Mutating an antibody Fv against HypA

The target is the hydrogenase maturation factor HypA from the PVC group: MHELSLMNNLLTDAIAAANGAPLRALKVRVGPLSGVVIESLQFAFDALTPGTPAEGARLDIEETAPLFHCPHCQTSYTTPVGNYQCPACLATDGELRGGCELDLISIEVPDHV

The starting antibody, with heavy (HC) and light (LC) chains each numbered sequentially: VH: QVQLVQSGAEVKKPGASVKVSCKASGYTFDDYYIHWVRQAPGQGLEWMGYINPYNDYTKYAQNFQDRVTMTRDTSISTAYMELSRLRSDDTAVYYCARNDYRKYSVNLPYYWGQGTTVTVSS VL: DIVMSQSPSSLSASVGDRVTITCKSSQSLFSLLLQKYRLAWYQQKPGKSPKLLIYWASTRESGVPDRFSGSGSGTDFTLTISSLQPEDFATYYCQQTFSGATFGQGTKLEIK

Structure prediction before any mutation:
């Protein structure tokens, strides 16, 4: 499963960043154009975390929207997925500038220092 | 340094309960799982279960599910194991042990207490 | 619970011998995250708590002599002591770390 491999990479990075501490939470940013199915990503998380420092951790998913640049209006805009028209001039040749994210944003570990 | 110090030896009659304590020091108690493992005289190691002190979550071995209770008091960094309806074959040394995340496992007992001898006799 | 079956139950050997202890699990111990098998080996001497020798089936713990080695995959695992020393006479346990922490029944290694 594609999401299993992606989550494995995210968890490996998160556990390394935790540096011997348990993970309490993991925050991931996901764009609608990333090709990632959120439910499958959650399933992968639930399958990979038992028995690891991430066992029982919370997965927080921040969803983004497509970000386009209109070359005619020289402005940036967002639209619902499936509607890529510039809201000002209705052109459909906008340049994609965001919405493909799959990023580890932050981790939460115990505060004991 | 990580240290687990257990309560002293106990002598009990069949049908009674025993509660063994395990006081942790040298680390943040809530961050790590505490396992309980016993060993009858001349016998092998038998895993009883674990507790996550952070959220009081427990997992018990099937053989002990109906007789064991694992608890903790985070204010004094102490884990407890209580075994009820004792039988003579519950005579054993009882160990607490903490995991080590460097081995990427909550299920690997790494730092061990000194053991507590529980004797069940009529 | 995952059942761990260890053999032999006891073994007599001389200093300098190569010894092999086997362990079987009731299911695969392969971890997708680690790309390793969640299997550990412990040494226990009388009156002492267990000491970790091997984790991830084949990774030697710090301070463990290189005469100790672990191998295996799936459900079948082996601990090998390549040249037995006087201090190696002890009881050895395998232990799965996949779900809970169940142990094999142990192998008592005695001096011949």
């Amino acid at each position: 499963m594609h999401e299993l491999s992606l989550m494995n990479n995210l968890l490996t990075d998160a556990i390394a960043a935790a540096n011997g501490a348990p993970l309490r939470a993991l925050k991931v940013r996901v764009g609608p154009l990333s090709g990632v199915v959120i439910e499958s990503l959650q399933f992968a998380f639930d399958a990979l975390t038992p028995g690891t420092p991430a066992e029982g951790a919370r997965l927080d998913i921040e969803e983004t929207a497509p970000l386009f640049h209109c070359p005619h209006c020289q402005t940036s805009y967002t639209t619902p997925v499936g509607n890529y028209q510039c809201p000002a001039c209705l052109a459909t040749d906008g340049e994609l500038r965001g919405g493909c994210e799959l990023d580890l944003i932050s981790i939460e570990v115990p505060d004991h220092v | 340094q990580v240290q687990l110090v257990q309560s002293g030896a106990e002598v009990k009659k069949p049908g009674a309960s025993v509660k063994v304590s395990c006081k942790a020091s040298g680390y943040t108690f809530d961050d790590y799982y505490i396992h309980w493992v016993r060993q009858a005289p001349g016998q092998g190691l038998e895993w009883m279960g674990y507790i996550n002190p952070y959220n009081d979550y427990t997992k018990y071995a099937q053989n002990f599910q109906d007789r064991v209770t694992m608890t903790r008091d985070t204010s004094i960094s102490t884990a407890y194991m209580e075994l009820s309806r004792l039988r003579s074959d519950d005579t054993a040394v009882y160990y607490c042990a903490r995991n080590d995340y460097r081995k990427y496992s909550v299920n690997l007992p790494y730092y061990w207490g000194q053991g507590t001898t529980v004797t069940v006799s009529s | 619970d995952i059942v761990m079956s260890q053999s032999p139950s006891s073994l007599s050997a001389s200093v300098g011998d190569r010894v092999t202890i086997t362990c079987k699990s009731s299911q695969s111990l392969f971890s997708l995250l680690l790309q390793k098998y969640r299997l550990a080996w412990y040494q226990q001497k009388p009156g002492k708590s267990p000491k970790l020798l091997i984790y991830w089936a084949s990774t030697r713990e710090s301070g463990v002599p290189d005469r100790f080695s672990g191998s295996g995959s799936g459900t079948d695992f082996t601990l090998t002591i390549s040249s037995l020393q006087p201090e190696d006479f002890a009881t050895y346990y395998c232990q799965q770390t996949f779900s809970g922490a169940t142990f094999g029944q142990g192998t008592k290694l005695e001096i011949k």

Every structure and binding effect here is a computed prediction; nothing has been measured.

How does HC V106N change binding to HypA?

Prediction: It erodes binding. HC V106, in CDR-H3, rests against target G51, and their backbones share a hydrogen bond. With polar asparagine there, the antibody cannot be placed reliably on the target, suggesting that valine helps seat this loop.

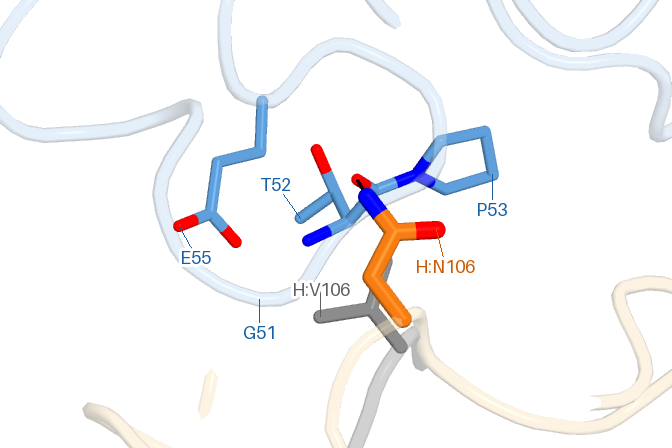
HC V106N near target G51, T52, P53 and E55, with the old side chain gray, the new one orange and target residues blue. Throughout, dashed lines are the polar contacts of just the one model drawn; the text counts only contacts that most of the models share.

Does LC L33G leave binding unchanged?

Prediction: No, binding goes down. LC L33, in CDR-L1, lies against target N8, on a helix, and T52, in a loop. The mutant has no dependable modelled arrangement. Glycine removes the side chain bridging those features and may also loosen CDR-L1.

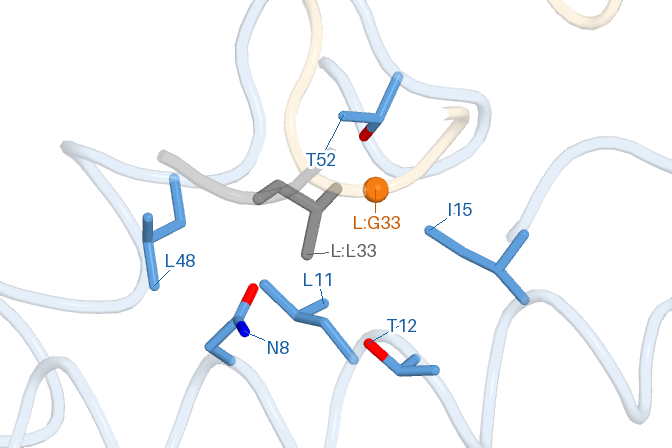
LC L33G with target N8, L11, T12, I15, L48 and T52.

What is the impact of HC D30P+Y32R+Y101R on binding strength?

Prediction: Binding strength decreases. HC D30 and Y32 only graze target R24 and G20, respectively, while HC Y101 lies against target P22 and P53. Prolines offer nonpolar surfaces that may suit arginine poorly, but the mutant's placement is uncertain, and no single mutation can be blamed.

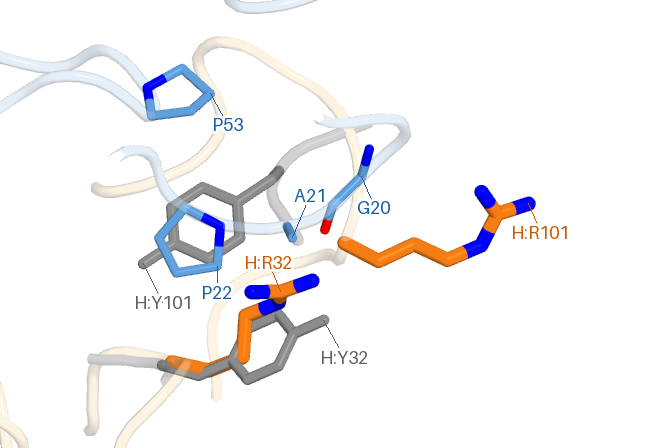
HC Y101R and Y32R, overlaid on the parent's pose, near target G20, A21, P22 and P53.

Does HC T28W favour binding or disfavour it?

Prediction: It favours binding greatly. Both residues at this CDR-H1 position meet target H112, near the C-terminus, and HC D31 now also presses against that histidine. Tryptophan's broad ring probably covers H112 better than small threonine can. This mutant becomes the parent sequence, on which further mutations are made and judged.

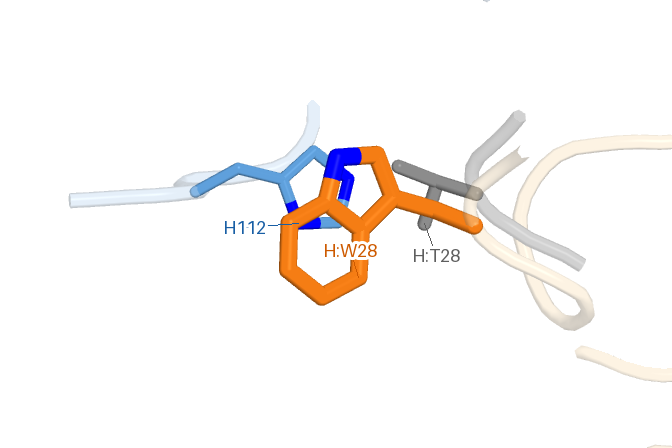
HC T28W beside target H112.

Before it goes on the order sheet, does HC V106N hurt binding in this new parent?

Prediction: Yes, binding suffers. Asparagine hydrogen-bonds to target E55 and the T52 backbone, and HC Y104 gains contact with target P53. However, valine's packing and backbone bond with target G51 disappear. The new polar contacts apparently do not repay that loss.

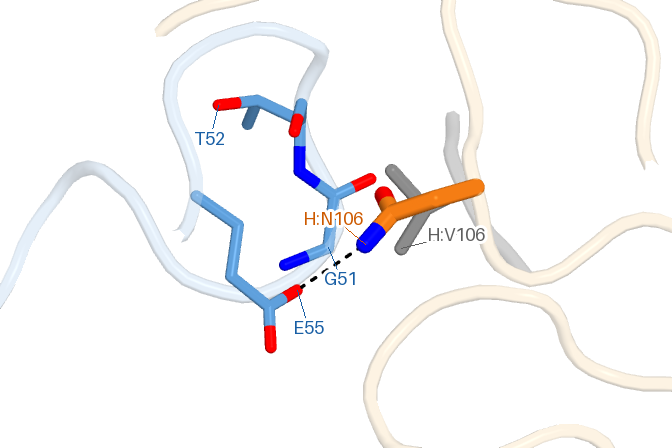
HC V106N with target G51, T52 and E55.

What does HC D31E do to binding?

Prediction: It erodes binding. HC D31, in CDR-H1, forms a salt bridge with target R24, touches P22, P110 and H112, and hydrogen-bonds to H112. Glutamate keeps the P110 and H112 interactions but loses R24 and P22, although HC W28 adds a hydrogen bond to target H112. With the charge unchanged, the extra length is the likely problem.

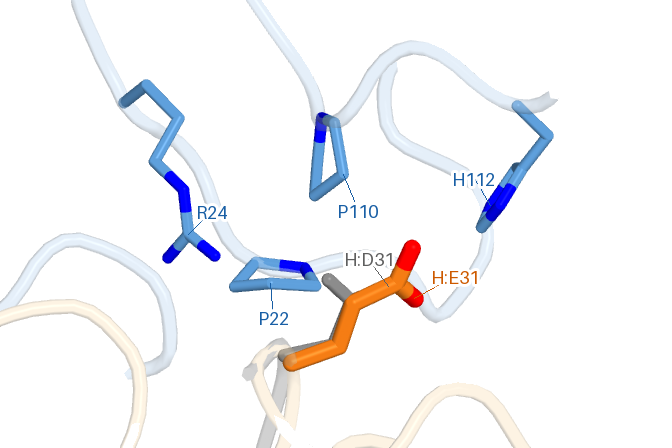
HC D31E among target P22, R24, P110 and H112.

Is binding the same after LC F98S?

Prediction: No, binding goes up. In CDR-L3, phenylalanine has no lasting target contact, and serine only brushes target P50 and G51. Elsewhere, HC S105 meets target G51, HC N107 hydrogen-bonds to target E55, and LC L33 reaches target I15. Meanwhile HC Y101 loses target G20 and P53, and HC Y104 loses I15. Removing bulk may let neighbouring loops settle differently. The mutation joins the parent sequence.

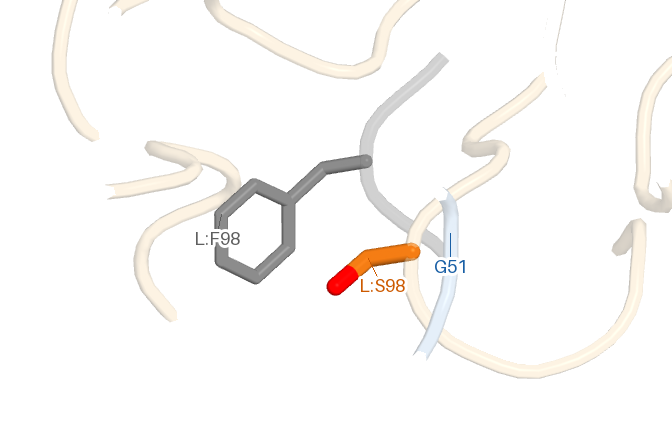
LC F98S near target G51.

How is binding strength affected by HC Y101M + HC Y104Q + LC R38Q?

Prediction: It increases. HC M101 keeps tyrosine's contact with target P22 and adds P53, while HC Q104 sits against that same P53, which its predecessor only skimmed. LC R38 touches target G51 and hydrogen-bonds to the P50 backbone; glutamine bonds to the G51 backbone instead. HC D31, R102 and S105 lose packing against target P22, G20 and G51, respectively. Flexible, neutral side chains may fit these loops better, though the credit belongs to the set. All three are carried forward.

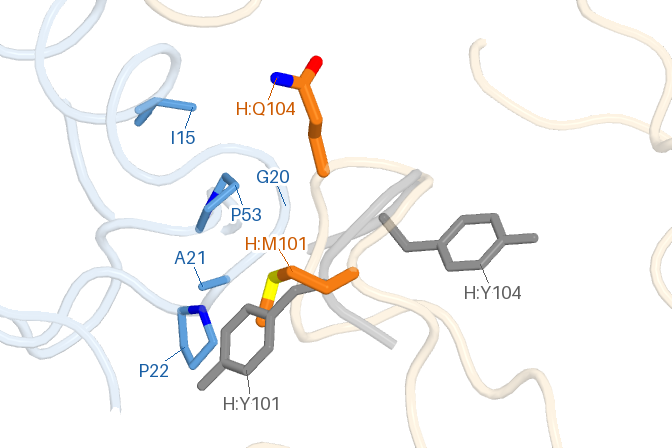
HC Y101M and Y104Q with target I15, G20, A21, P22 and P53.

Does HC W28Y help binding or hinder it?

Prediction: Neither, it seems. Tyrosine lies against target H112 as tryptophan does, so a smaller aromatic ring appears sufficient. The parent sequence keeps tryptophan.

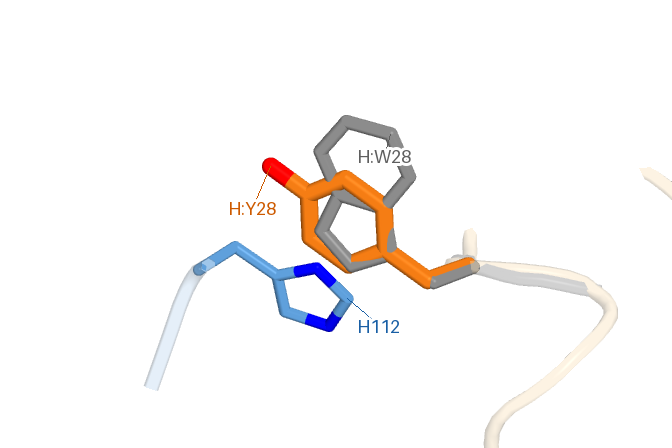
HC W28Y beside target H112.

Would LC S98T cost us any binding?

Prediction: No, it is essentially neutral. Serine's glancing contact with target P50 and G51 gives way to a hydrogen bond between the threonine and G51 backbones. An added bond need not bring a gain, and serine stays.

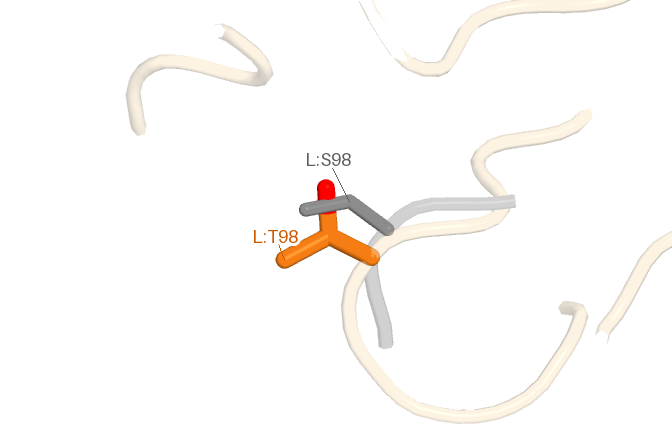
LC S98T, with no target residue close enough to be drawn.

How does LC T97H change binding?

Prediction: It leaves binding about as it is. Either residue at this CDR-L3 position merely grazes target G51. Neighbouring LC S98 gains a backbone hydrogen bond with that glycine, again without clear benefit, so the mutation is not kept.

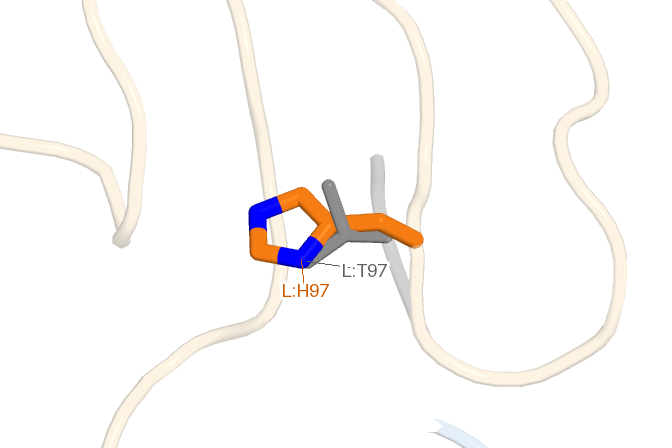
LC T97H, with no target residue near enough to show.

Does HC Y50M leave binding unchanged?

Prediction: Yes, roughly unchanged. Methionine gives up this CDR-H2 tyrosine's hydrogen bond to target E55. New hydrogen bonds may compensate: HC Y57 to target E55, HC Y54 to target E108, and HC N55 to the target G56 backbone. The parent sequence retains tyrosine.

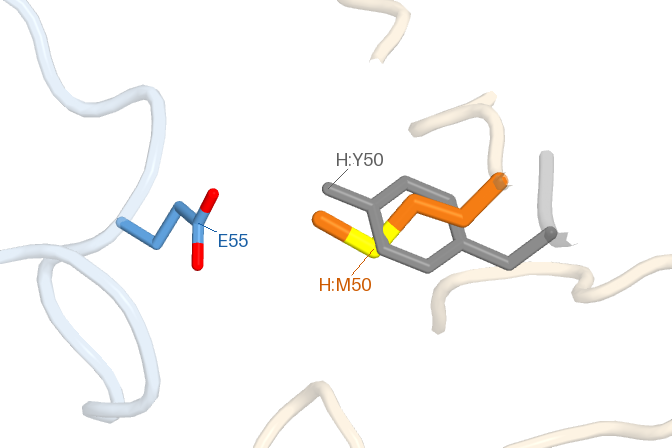
HC Y50M beside target E55.

What happens to binding strength with HC Q104F + HC S105T + LC S98Y?

Prediction: It decreases. HC F104 keeps target P53 and adds I15, HC T105 preserves serine's hydrogen bond to the target G51 backbone, and LC Y98, like serine, only skims target P50 and G51. These contacts do not explain the decline. A bulky ring back at LC 98 is a plausible cause, given the result of LC F98S, but is not isolated here.

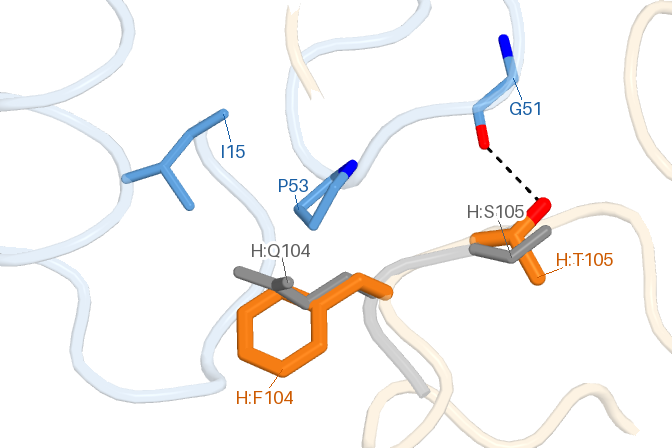
HC Q104F and S105T with target I15, G51 and P53.

Is HC W28H favourable or unfavourable for binding?

Prediction: Apparently neither. Histidine also rests against target H112. With tryptophan, tyrosine and histidine performing alike, a flat ring seems to matter more than its size. Tryptophan remains.

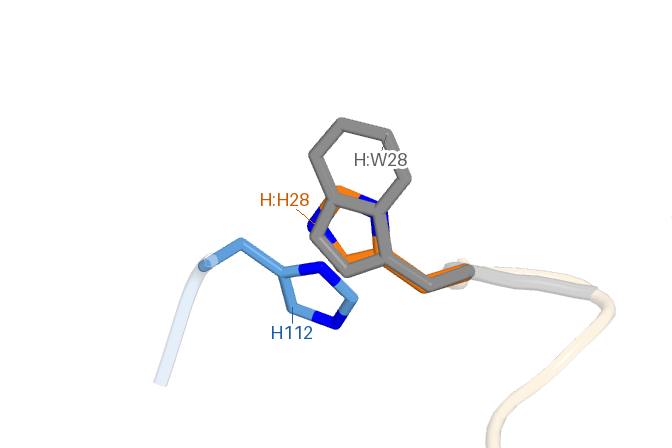
HC W28H beside target H112.

Before we order HC D31L + HC Y50A + LC S31R, does it hurt binding?

Prediction: Yes, binding suffers badly. HC L31 touches target P110, H112 and V113 but lacks aspartate's salt bridge to R24 and hydrogen bond to H112. HC A50 loses the bond to target E55. LC S31 only brushes target T52, whereas arginine lies against P50 and bonds to its backbone; LC Q38 also loses its bond to target G51. New hydrogen bonds from HC D30 and Y57 to target H112 and E55 do not rescue the mutant. The missing salt bridge may contribute, as with HC D31E, but its share is unknown.

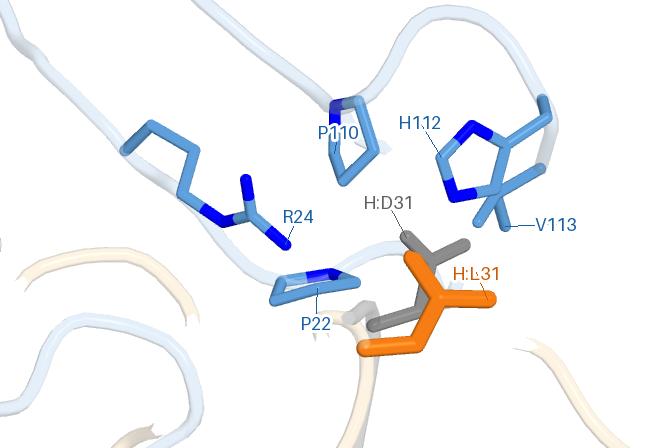
HC D31L among target P22, R24, P110, H112 and V113.

Briefly, what does LC L33I do to binding?

Prediction: It erodes binding. In this parent, LC L33 nestles among target N8, L11, I15, L48 and T52, a largely helical, hydrophobic patch. Isoleucine loses I15, perhaps because it branches closer to the backbone. Added hydrogen bonds from HC N107 to target E55 and from LC S98 to target G51 apparently cannot compensate.

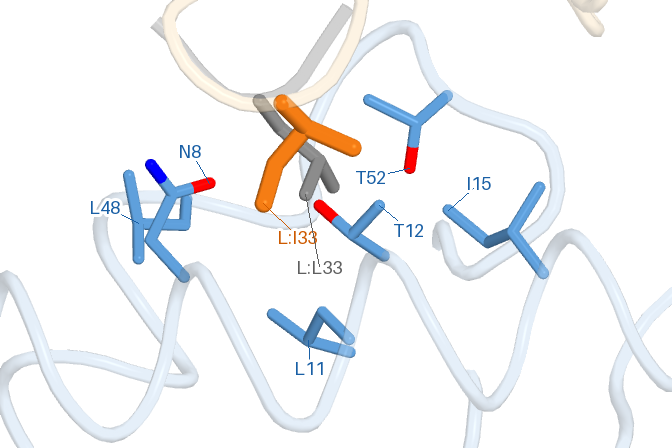
LC L33I with target N8, L11, T12, I15, L48 and T52.

Does binding hold steady with HC W28Q + HC D30W + LC L34N?

Prediction: No, it falls sharply. HC Q28 loses the contact with target H112, and LC N34 loses leucine's contact with target T52. HC W30 hydrogen-bonds through its backbone to target R24, which aspartate only grazed. HC Y33 and Y50 lose their hydrogen bonds to target E55, though Y33 now leans on it, and HC M101 shifts from target P22 to G20. Losses across several loops probably add up, with no single culprit established.

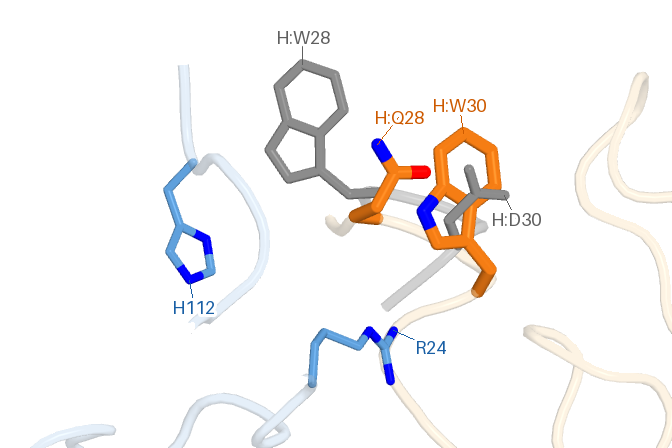
HC D30W and W28Q with target R24 and H112.

The best design overall, predicted to bind far better than the start and with a confidently modelled interface, carries HC T28W+Y101M+Y104Q and LC R38Q+F98S: VH: QVQLVQSGAEVKKPGASVKVSCKASGYWFDDYYIHWVRQAPGQGLEWMGYINPYNDYTKYAQNFQDRVTMTRDTSISTAYMELSRLRSDDTAVYYCARNDMRKQSVNLPYYWGQGTTVTVSS VL: DIVMSQSPSSLSASVGDRVTITCKSSQSLFSLLLQKYQLAWYQQKPGKSPKLLIYWASTRESGVPDRFSGSGSGTDFTLTISSLQPEDFATYYCQQTSSGATFGQGTKLEIK

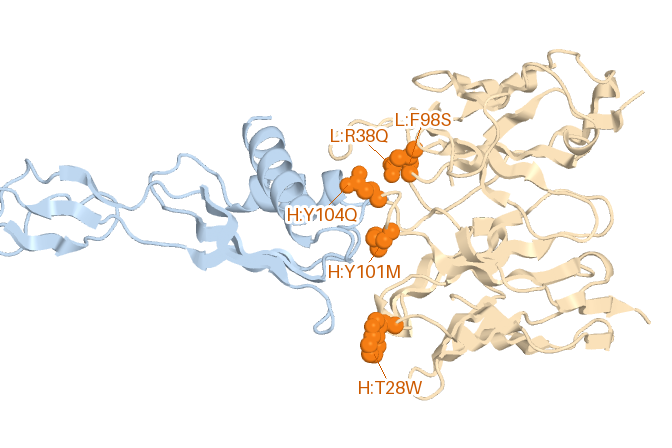
The whole final complex, with the target pale blue, the antibody pale orange and side chains that differ from the start as orange spheres.

So what does HypA want from a binder? The predictions favour an aromatic ring at HC 28 against target H112, aspartate at HC 31 to pair with target R24, and leucine at LC 33 against target L11, I15 and L48. Along the target loop from P50 to E55, they favour valine at HC 106 and a small polar residue at LC 98. HC M101, HC Q104 and LC Q38 are favoured as a group, covering target P22 and P53 and bonding to the G51 backbone. Target E55 takes hydrogen bonds from HC Y33 and Y50, though the latter appears replaceable.

The predictions argue against lengthening HC D31, shrinking or rebranching LC L33, and placing asparagine at HC 106 or a bulky ring at LC 98. Extra hydrogen bonds are not expected to make up for losing the salt bridge or well-fitted packing.